# Shaping a nanobody against a DUF4224 protein

The target is a DUF4224 domain-containing protein from Acidobacteriota, possibly just one domain of it. Our starting binder is a 124-residue nanobody that the modelling cannot place on it with confidence. Every structure and binding effect here comes from computation, not measurement.

Target: MPSELTEKKWAVLSERGCEARNLTHEDARYLVHKLGGEGRHGLCIVRNEVAERLTGPVVPADAPSVAAR

Starting nanobody: QVQLVESGGGLVQAGGSLRLSCAASRRNFRLATVAWFRQAPGKEREFVAKISHDGDSTTYGDSVKGRFTISRDKGKNTVYLQMDSLKPEDTAVYYCAASWGIVDGDSADDFDYWGQGTQVTVSS

This is the structural model for those sequences.
């Protein structure tokens, strides 16, 4: 059976939130290396469903509608 | 460092089609959000289209919506811009741009890496 690490079930989080989703574990490790080299902090690899739970779905940042007018 | 190379530009008559390609020097380009921008002489650089790193989200500029389609070959490091129903006002240098991971904006300032551009000329 194929390893779950080779399936696109992984996401990368940082102190900024979700940096990417739907990665193989190898690709997630590569992205952590690149972002870390660029100074990004708080990097970790989690399952996609964990990233959704921690950062929420990707939605437009116009939720502060109190300033919309 | 990511080096981007655009290809597929050229001369085409109005109403015609072109397909632009953006390829990267690195195998892991599929981990980047990719966008197309264009710049006509004497005009500001204009957002054309953006595709997320996983291919699931696309965004288009108002002037090209319905005529252009951005796509990417999952498993390869290539992004395409299919341009249909071309008009003379689509004449511009088209640039591929990229940044690692998710990019929420559609401004040129949101992208870290840029290609040298490919000329698209649409004659009447």
């Amino acid at each position: 059976m194929p390893s779950e690490l080779t399936e696109k079930k992984w996401a990368v989080l940082s102190e900024r939130g979700c940096e990417a989703r739907n990665l193989t574990h190898e690709d997630a490790r590569y992205l952590v290396h690149k972002l870390g080299g660029e100074g990004r902090h708080g990097l970790c690899i989690v399952r996609n469903e964990v990233a959704e739970r921690l950062t929420g779905p990707v939605v437009p940042a116009d939720a502060p509608s109190v300033a919309a007018r | 460092q990511v080096q981007l190379v655009e290809s597929g530009g050229g001369l085409v008559q109005a109403g015609g089609s072109l397909r632009l390609s953006c390829a990267a020097s690195r195998r892991n380009f599929r981990l980047a959000t990719v966008a197309w921008f264009r710049q006509a002489p004497g005009k500001e650089r204009e957002f054309v289209a953006k595709i997320s790193h996983d291919g699931d989200s696309t965004t288009y500029g108002d002037s090209v919506k319905g005529r252009f389609t951005i796509s990417r070959d999952k498993g390869k490091n290539t992004v395409y811009l299919q341009m249909d129903s071309l008009k003379p006002e689509d004449t511009a240098v088209y640039y591929c741009a990229a940044s690692w991971g998710i990019v929420d904006g559609d401004s040129a300032d949101d992208f870290d890496y840029w290609g040298q551009g490919t000329q698209v000329t649409v004659s009447s």

Numbering runs sequentially along each chain, without an antibody scheme. Residues belong to the nanobody unless marked as the target's. The starting design is the first running best.

## The three binding loops

Problem: What does L31H + H53F do in CDR1 and CDR2?

Solution: It is predicted to impair binding, so the starting design stays. One change makes a hydrophobic position polar and the other does the reverse. Neither design has a reliable pose, so contacts cannot explain the difference.

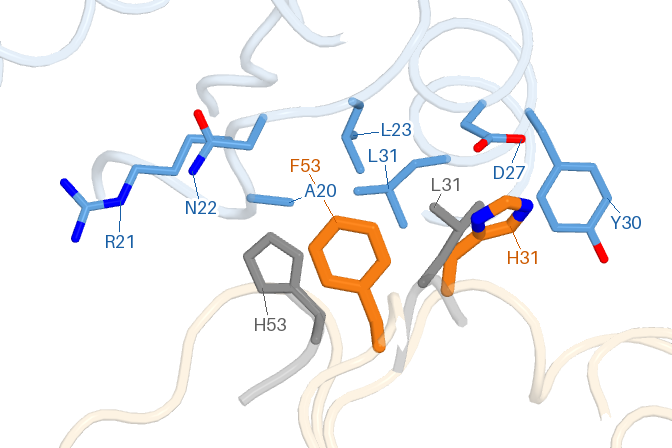
L31H + H53F near target R21, D27 and Y30, with old side chains gray, new ones orange and target residues blue. Throughout, dashed lines are the polar contacts of just the one model drawn; the text follows the consensus of the predictions, so the two can differ.

Problem: What about D54L + W100F + I102R, in CDR2 and CDR3?

Solution: The modelled interaction gets much stronger, and this mutant becomes the running best. A defined pose appears. F100 lies against Y30, L31 and K34 on a target helix, whose ring and aliphatic carbons suit phenylalanine. L54 rests on target loop residues R21 and N22.

R102 nestles against target R16 and E19, hydrogen-bonding to both through its backbone, including a backbone-to-backbone bond with E19. Its side chain bonds to the backbone of target R16 and C18, which plausibly offsets the nearby positive charge of R16. The three changes share the credit.

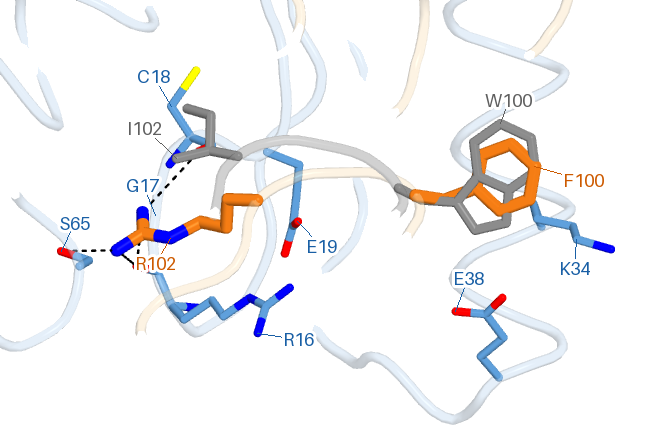
I102R and W100F, with target R16, C18, E19 and K34.

## CDR3 and the target loop

Problem: How does N28T + R102I + D104T compare?

Solution: Predicted binding weakens. I102 keeps the bonds made by its backbone, but its hydrocarbon side chain cannot replace arginine's bonds to target R16 and C18. In CDR1, T28 still touches target Y30 without asparagine's hydrogen bond, and T104 gives up a faint contact with target R16. The lost hydrogen bonds are the likeliest cost.

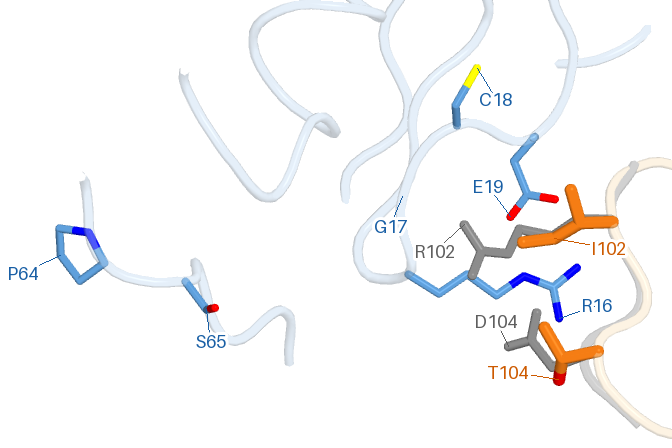
R102I and D104T, with target R16, C18 and E19.

Problem: What follows from R30W + G101A + R102Q?

Solution: The modelled interaction gets much weaker, and the pose becomes uncertain. Tryptophan cannot form the salt bridge from R30 in CDR1 to target D27. Glutamine is shorter than R102 and uncharged, while alanine adds a methyl where G101 grazes target E19 and L31. Any of these could contribute.

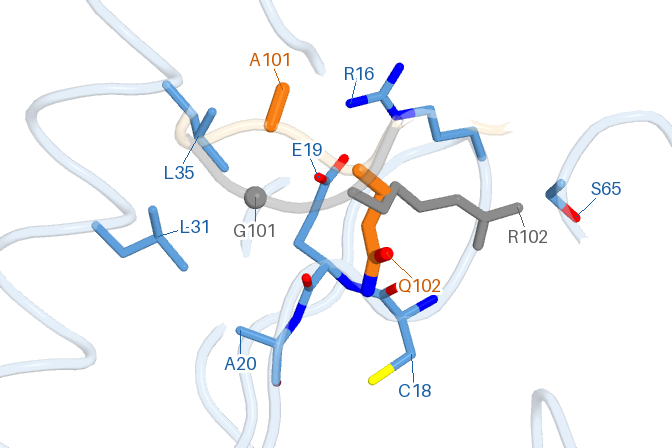
R102Q and G101A laid onto the earlier pose, with target R16, E19 and L31.

Problem: Where does L54D + F100Y + R102I leave binding?

Solution: Far weaker, according to the prediction. D54 loses leucine's hold on target R21 and N22. I102 lacks arginine's side-chain bonds, and the backbone-to-backbone bond with target E19 goes too. Y100 keeps the helix contacts and adds a hydrogen bond to target Y30, while the binder's L31 reaches target L23. Those gains apparently cannot cover the losses along the target loop.

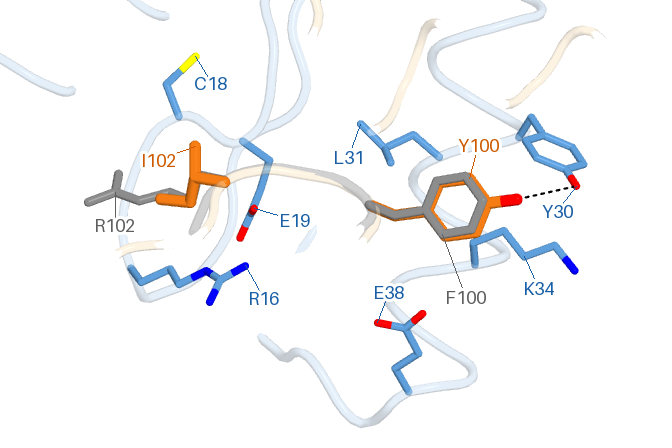
R102I and F100Y, with target R16, E19, Y30 and K34.

Problem: And D56H + R102L?

Solution: This pair is predicted to impair binding severely, leaving no dependable pose. Histidine removes the negative charge with which D56, in CDR2, pairs with target R21. Leucine has no side-chain donors for the backbone of target R16 and C18. Both changes remove a polar link to the same loop.

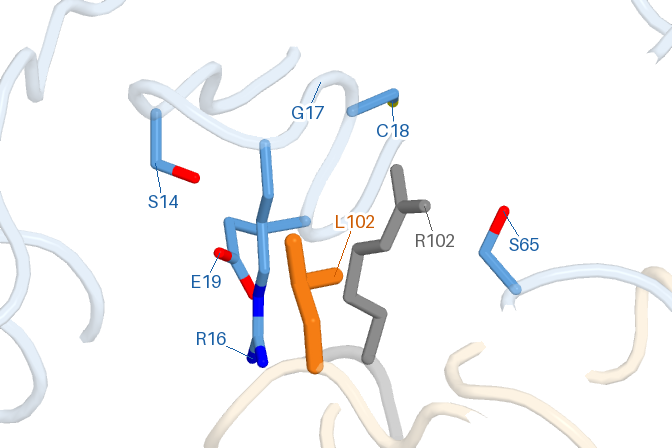
R102L laid onto the earlier pose, with target R16, C18 and E19.

Problem: What is the effect of G101P + Y113W, both in CDR3?

Solution: Computed binding drops sharply, and the nanobody loses its clear placement. G101 and Y113 only skim the target, the latter at K34 and E38, so lost contacts explain little. Proline may restrict the backbone between F100 and R102, though the larger tryptophan could also matter.

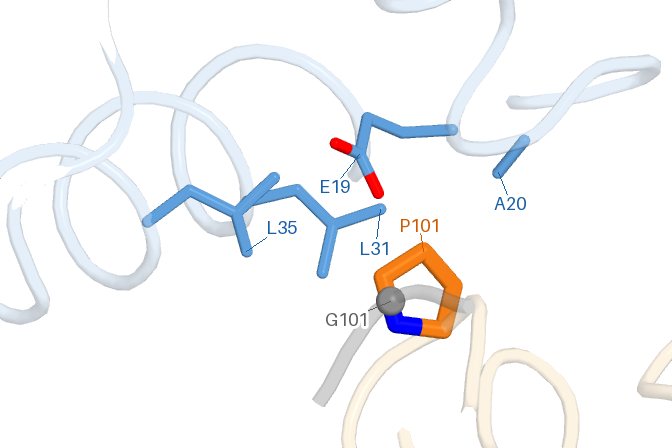
G101P, with target E19, A20, L31 and L35.

Problem: How does N28T + S99G + R102P fare?

Solution: The modelled interaction weakens greatly, with no settled pose. Proline lacks both arginine's side-chain donors and a backbone NH, a poor match for a position that bonds through side chain and backbone alike. N28's bond to target Y30 is also at stake. S99 has no lasting target contact, but glycine there might loosen CDR3.

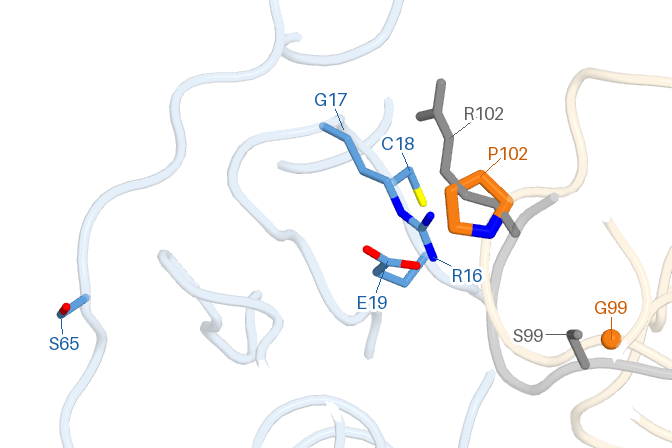
R102P and S99G, with target R16, C18 and E19.

## CDR2 and the contacts along the helix

Problem: What comes of L54T + T59W + D104I?

Solution: A large loss in predicted binding, and an unresolved pose. Threonine offers less hydrophobic surface than L54 to target R21 and N22. T59 in CDR2 has no regular target contact and D104 only brushes target R16, so the contacts say little about their share.

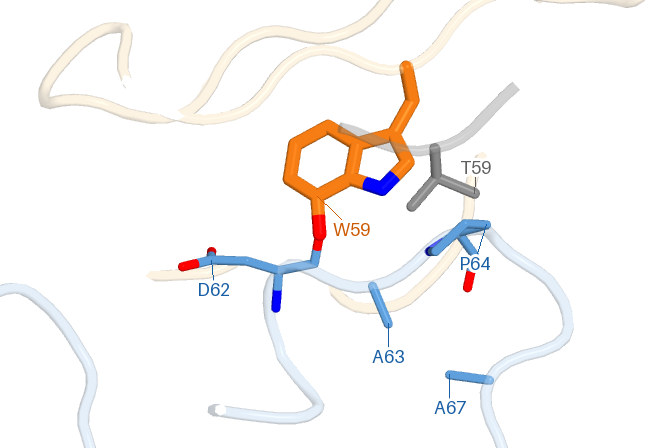
T59W, with target D62, A63, P64 and A67.

Problem: What happens with L31H + F100M + R102I?

Solution: Binding is predicted to suffer badly, and no clear pose survives. In the running best, the binder's L31 leans on target D27, Y30 and L31, sharing this helix face with F100. A polar histidine and a flexible methionine probably fit it less well, and isoleucine again removes R102's side-chain donors.

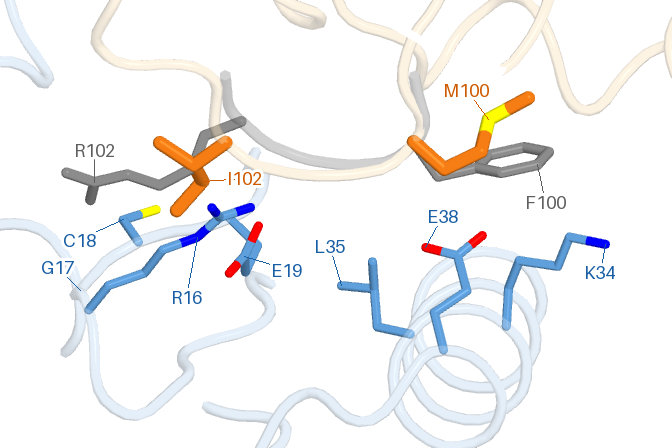
R102I and F100M laid onto the earlier pose, with target R16, E19 and K34.

Problem: How about N28Y + F100N + G101V?

Solution: Here the modelled interaction is much weaker and the placement unreliable. Small, polar asparagine is unlikely to cover target Y30, L31 and K34 as F100 does, and branched valine may crowd position 101. Tyrosine replaces the amide that N28 offers to target Y30, but its own effect is not isolated.

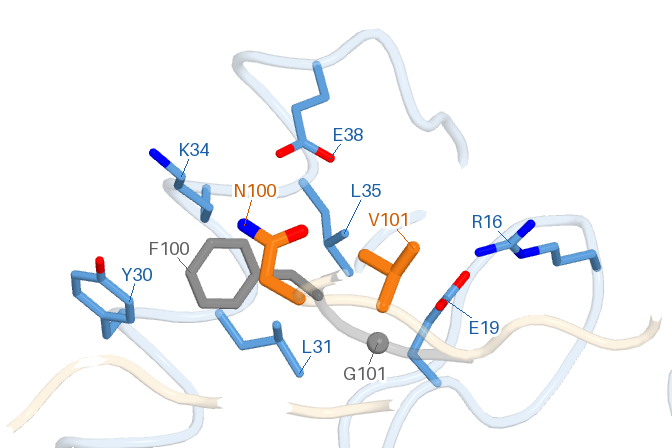
F100N and G101V laid onto the earlier pose, with target E19, Y30, L31 and K34.

Problem: Which way does L31F + L54T + G101S move things?

Solution: Steeply down in predicted binding, with the pose left in doubt. Phenylalanine keeps position 31 hydrophobic but may be too bulky against the target helix. Threonine shortens L54's reach toward the target loop, and serine, though small, restricts the backbone more than glycine does.

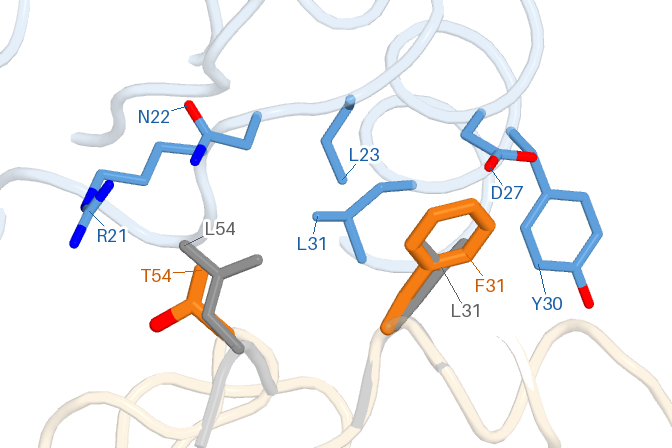
L31F and L54T laid onto the earlier pose, with target R21, N22, D27 and Y30.

## CDR1 and the end of CDR3

Problem: What does R30H + D112N + Y113L bring?

Solution: It is predicted to improve binding and becomes the running best. D112 in CDR3 sits near target E38, negative beside negative, and neutral N112 hydrogen-bonds to it instead. That relief is a plausible source of the gain, though untested alone. H30 trades the salt bridge with target D27 for a hydrogen bond, and L113 gives up a light touch on target K34 and E38.

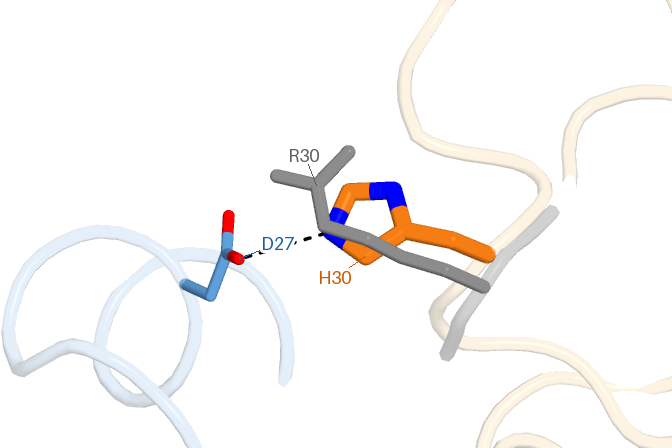
R30H, with target D27.

Problem: What is the result of N28T + H30R + R102I?

Solution: The modelled interaction gets far weaker. R30 regains its salt bridge with target D27, and T28 rests on target Y30 as N28 does. However, I102 loses the side-chain bonds to target R16 and C18 and the backbone-to-backbone bond with E19. Elsewhere, N112 lets go of target E38. The salt bridge seemingly cannot compensate.

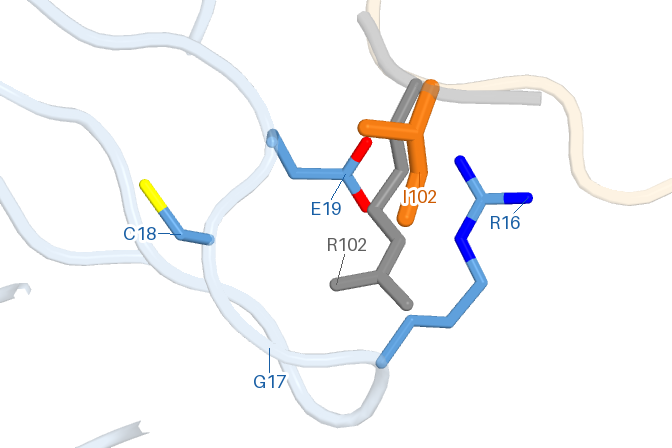
R102I, with target R16, G17, C18 and E19.

Problem: How does N28W + L113Y perform?

Solution: Predicted binding strengthens, making this the running best. W28 meets target Y30, as asparagine did, but has a broad aromatic surface that may fit it better. The restored Y113 just grazes target E38, and the unchanged R27 gains a salt bridge with target E26. Either change could be responsible.

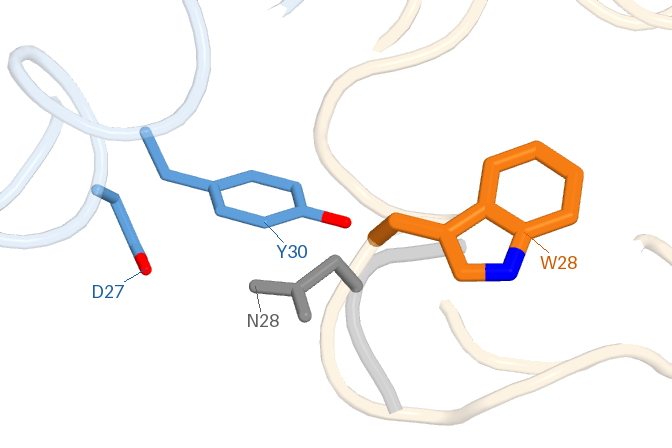
N28W, with target D27 and Y30.

Problem: What does H30F + G101P + Y113A do?

Solution: It is predicted to impair binding heavily, and the pose is no longer trustworthy. Phenylalanine cannot make H30's hydrogen bond to target D27, proline may again distort CDR3, and alanine removes Y113's marginal contact with target E38.

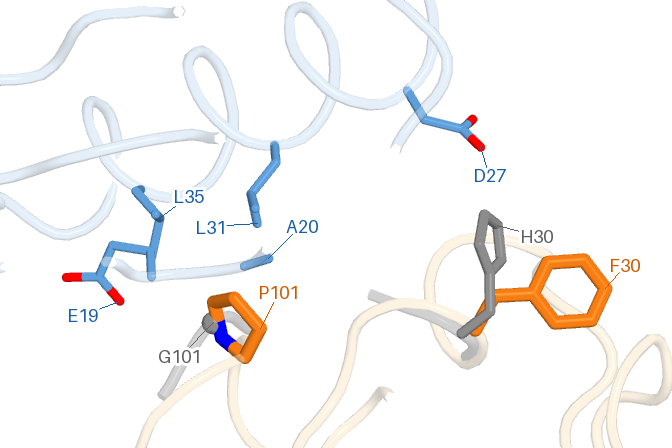
H30F and G101P laid onto the earlier pose, with target E19, D27 and L31.

## The whole interface

The best design overall carries N28W + R30H + D54L + W100F + I102R + D112N. It has a confidently modelled interface and is predicted to bind far better than the start.

Final nanobody: QVQLVESGGGLVQAGGSLRLSCAASRRWFHLATVAWFRQAPGKEREFVAKISHLGDSTTYGDSVKGRFTISRDKGKNTVYLQMDSLKPEDTAVYYCAASFGRVDGDSADDFNYWGQGTQVTVSS

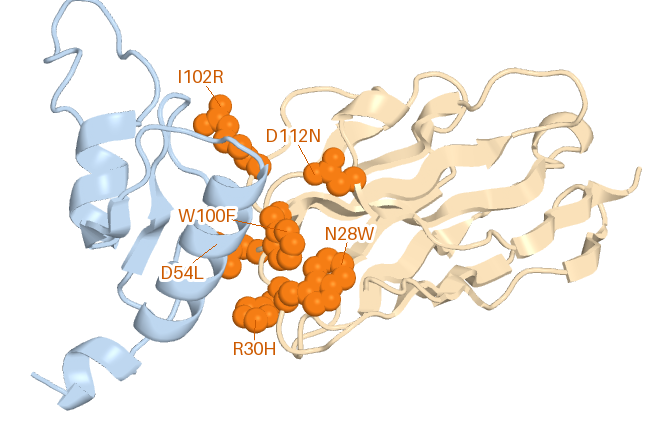
The final complex, with the target pale blue, the binder pale orange and side chains that differ from the start as orange spheres.

## What this target wants

The predictions favor a binder that holds both the target's R16–L23 loop and the helix after it. At the loop, they favor arginine at 102, bonding through side chain and backbone, with H53 against target A20 and R21 and leucine at 54 against R21 and N22. On the helix, they favor hydrophobic W28, L31 and F100 around target Y30. The helix's acidic residues each get a partner: R27 for target E26, H30 for D27 and neutral N112 for E38.

The predictions argue against a negative charge beside target E38, smaller polar residues at 54 or 100, and replacing L31, G101 or R102. Every mutant that replaces one of those last three is predicted to bind worse, but each carries other changes too, so these preferences remain inferences.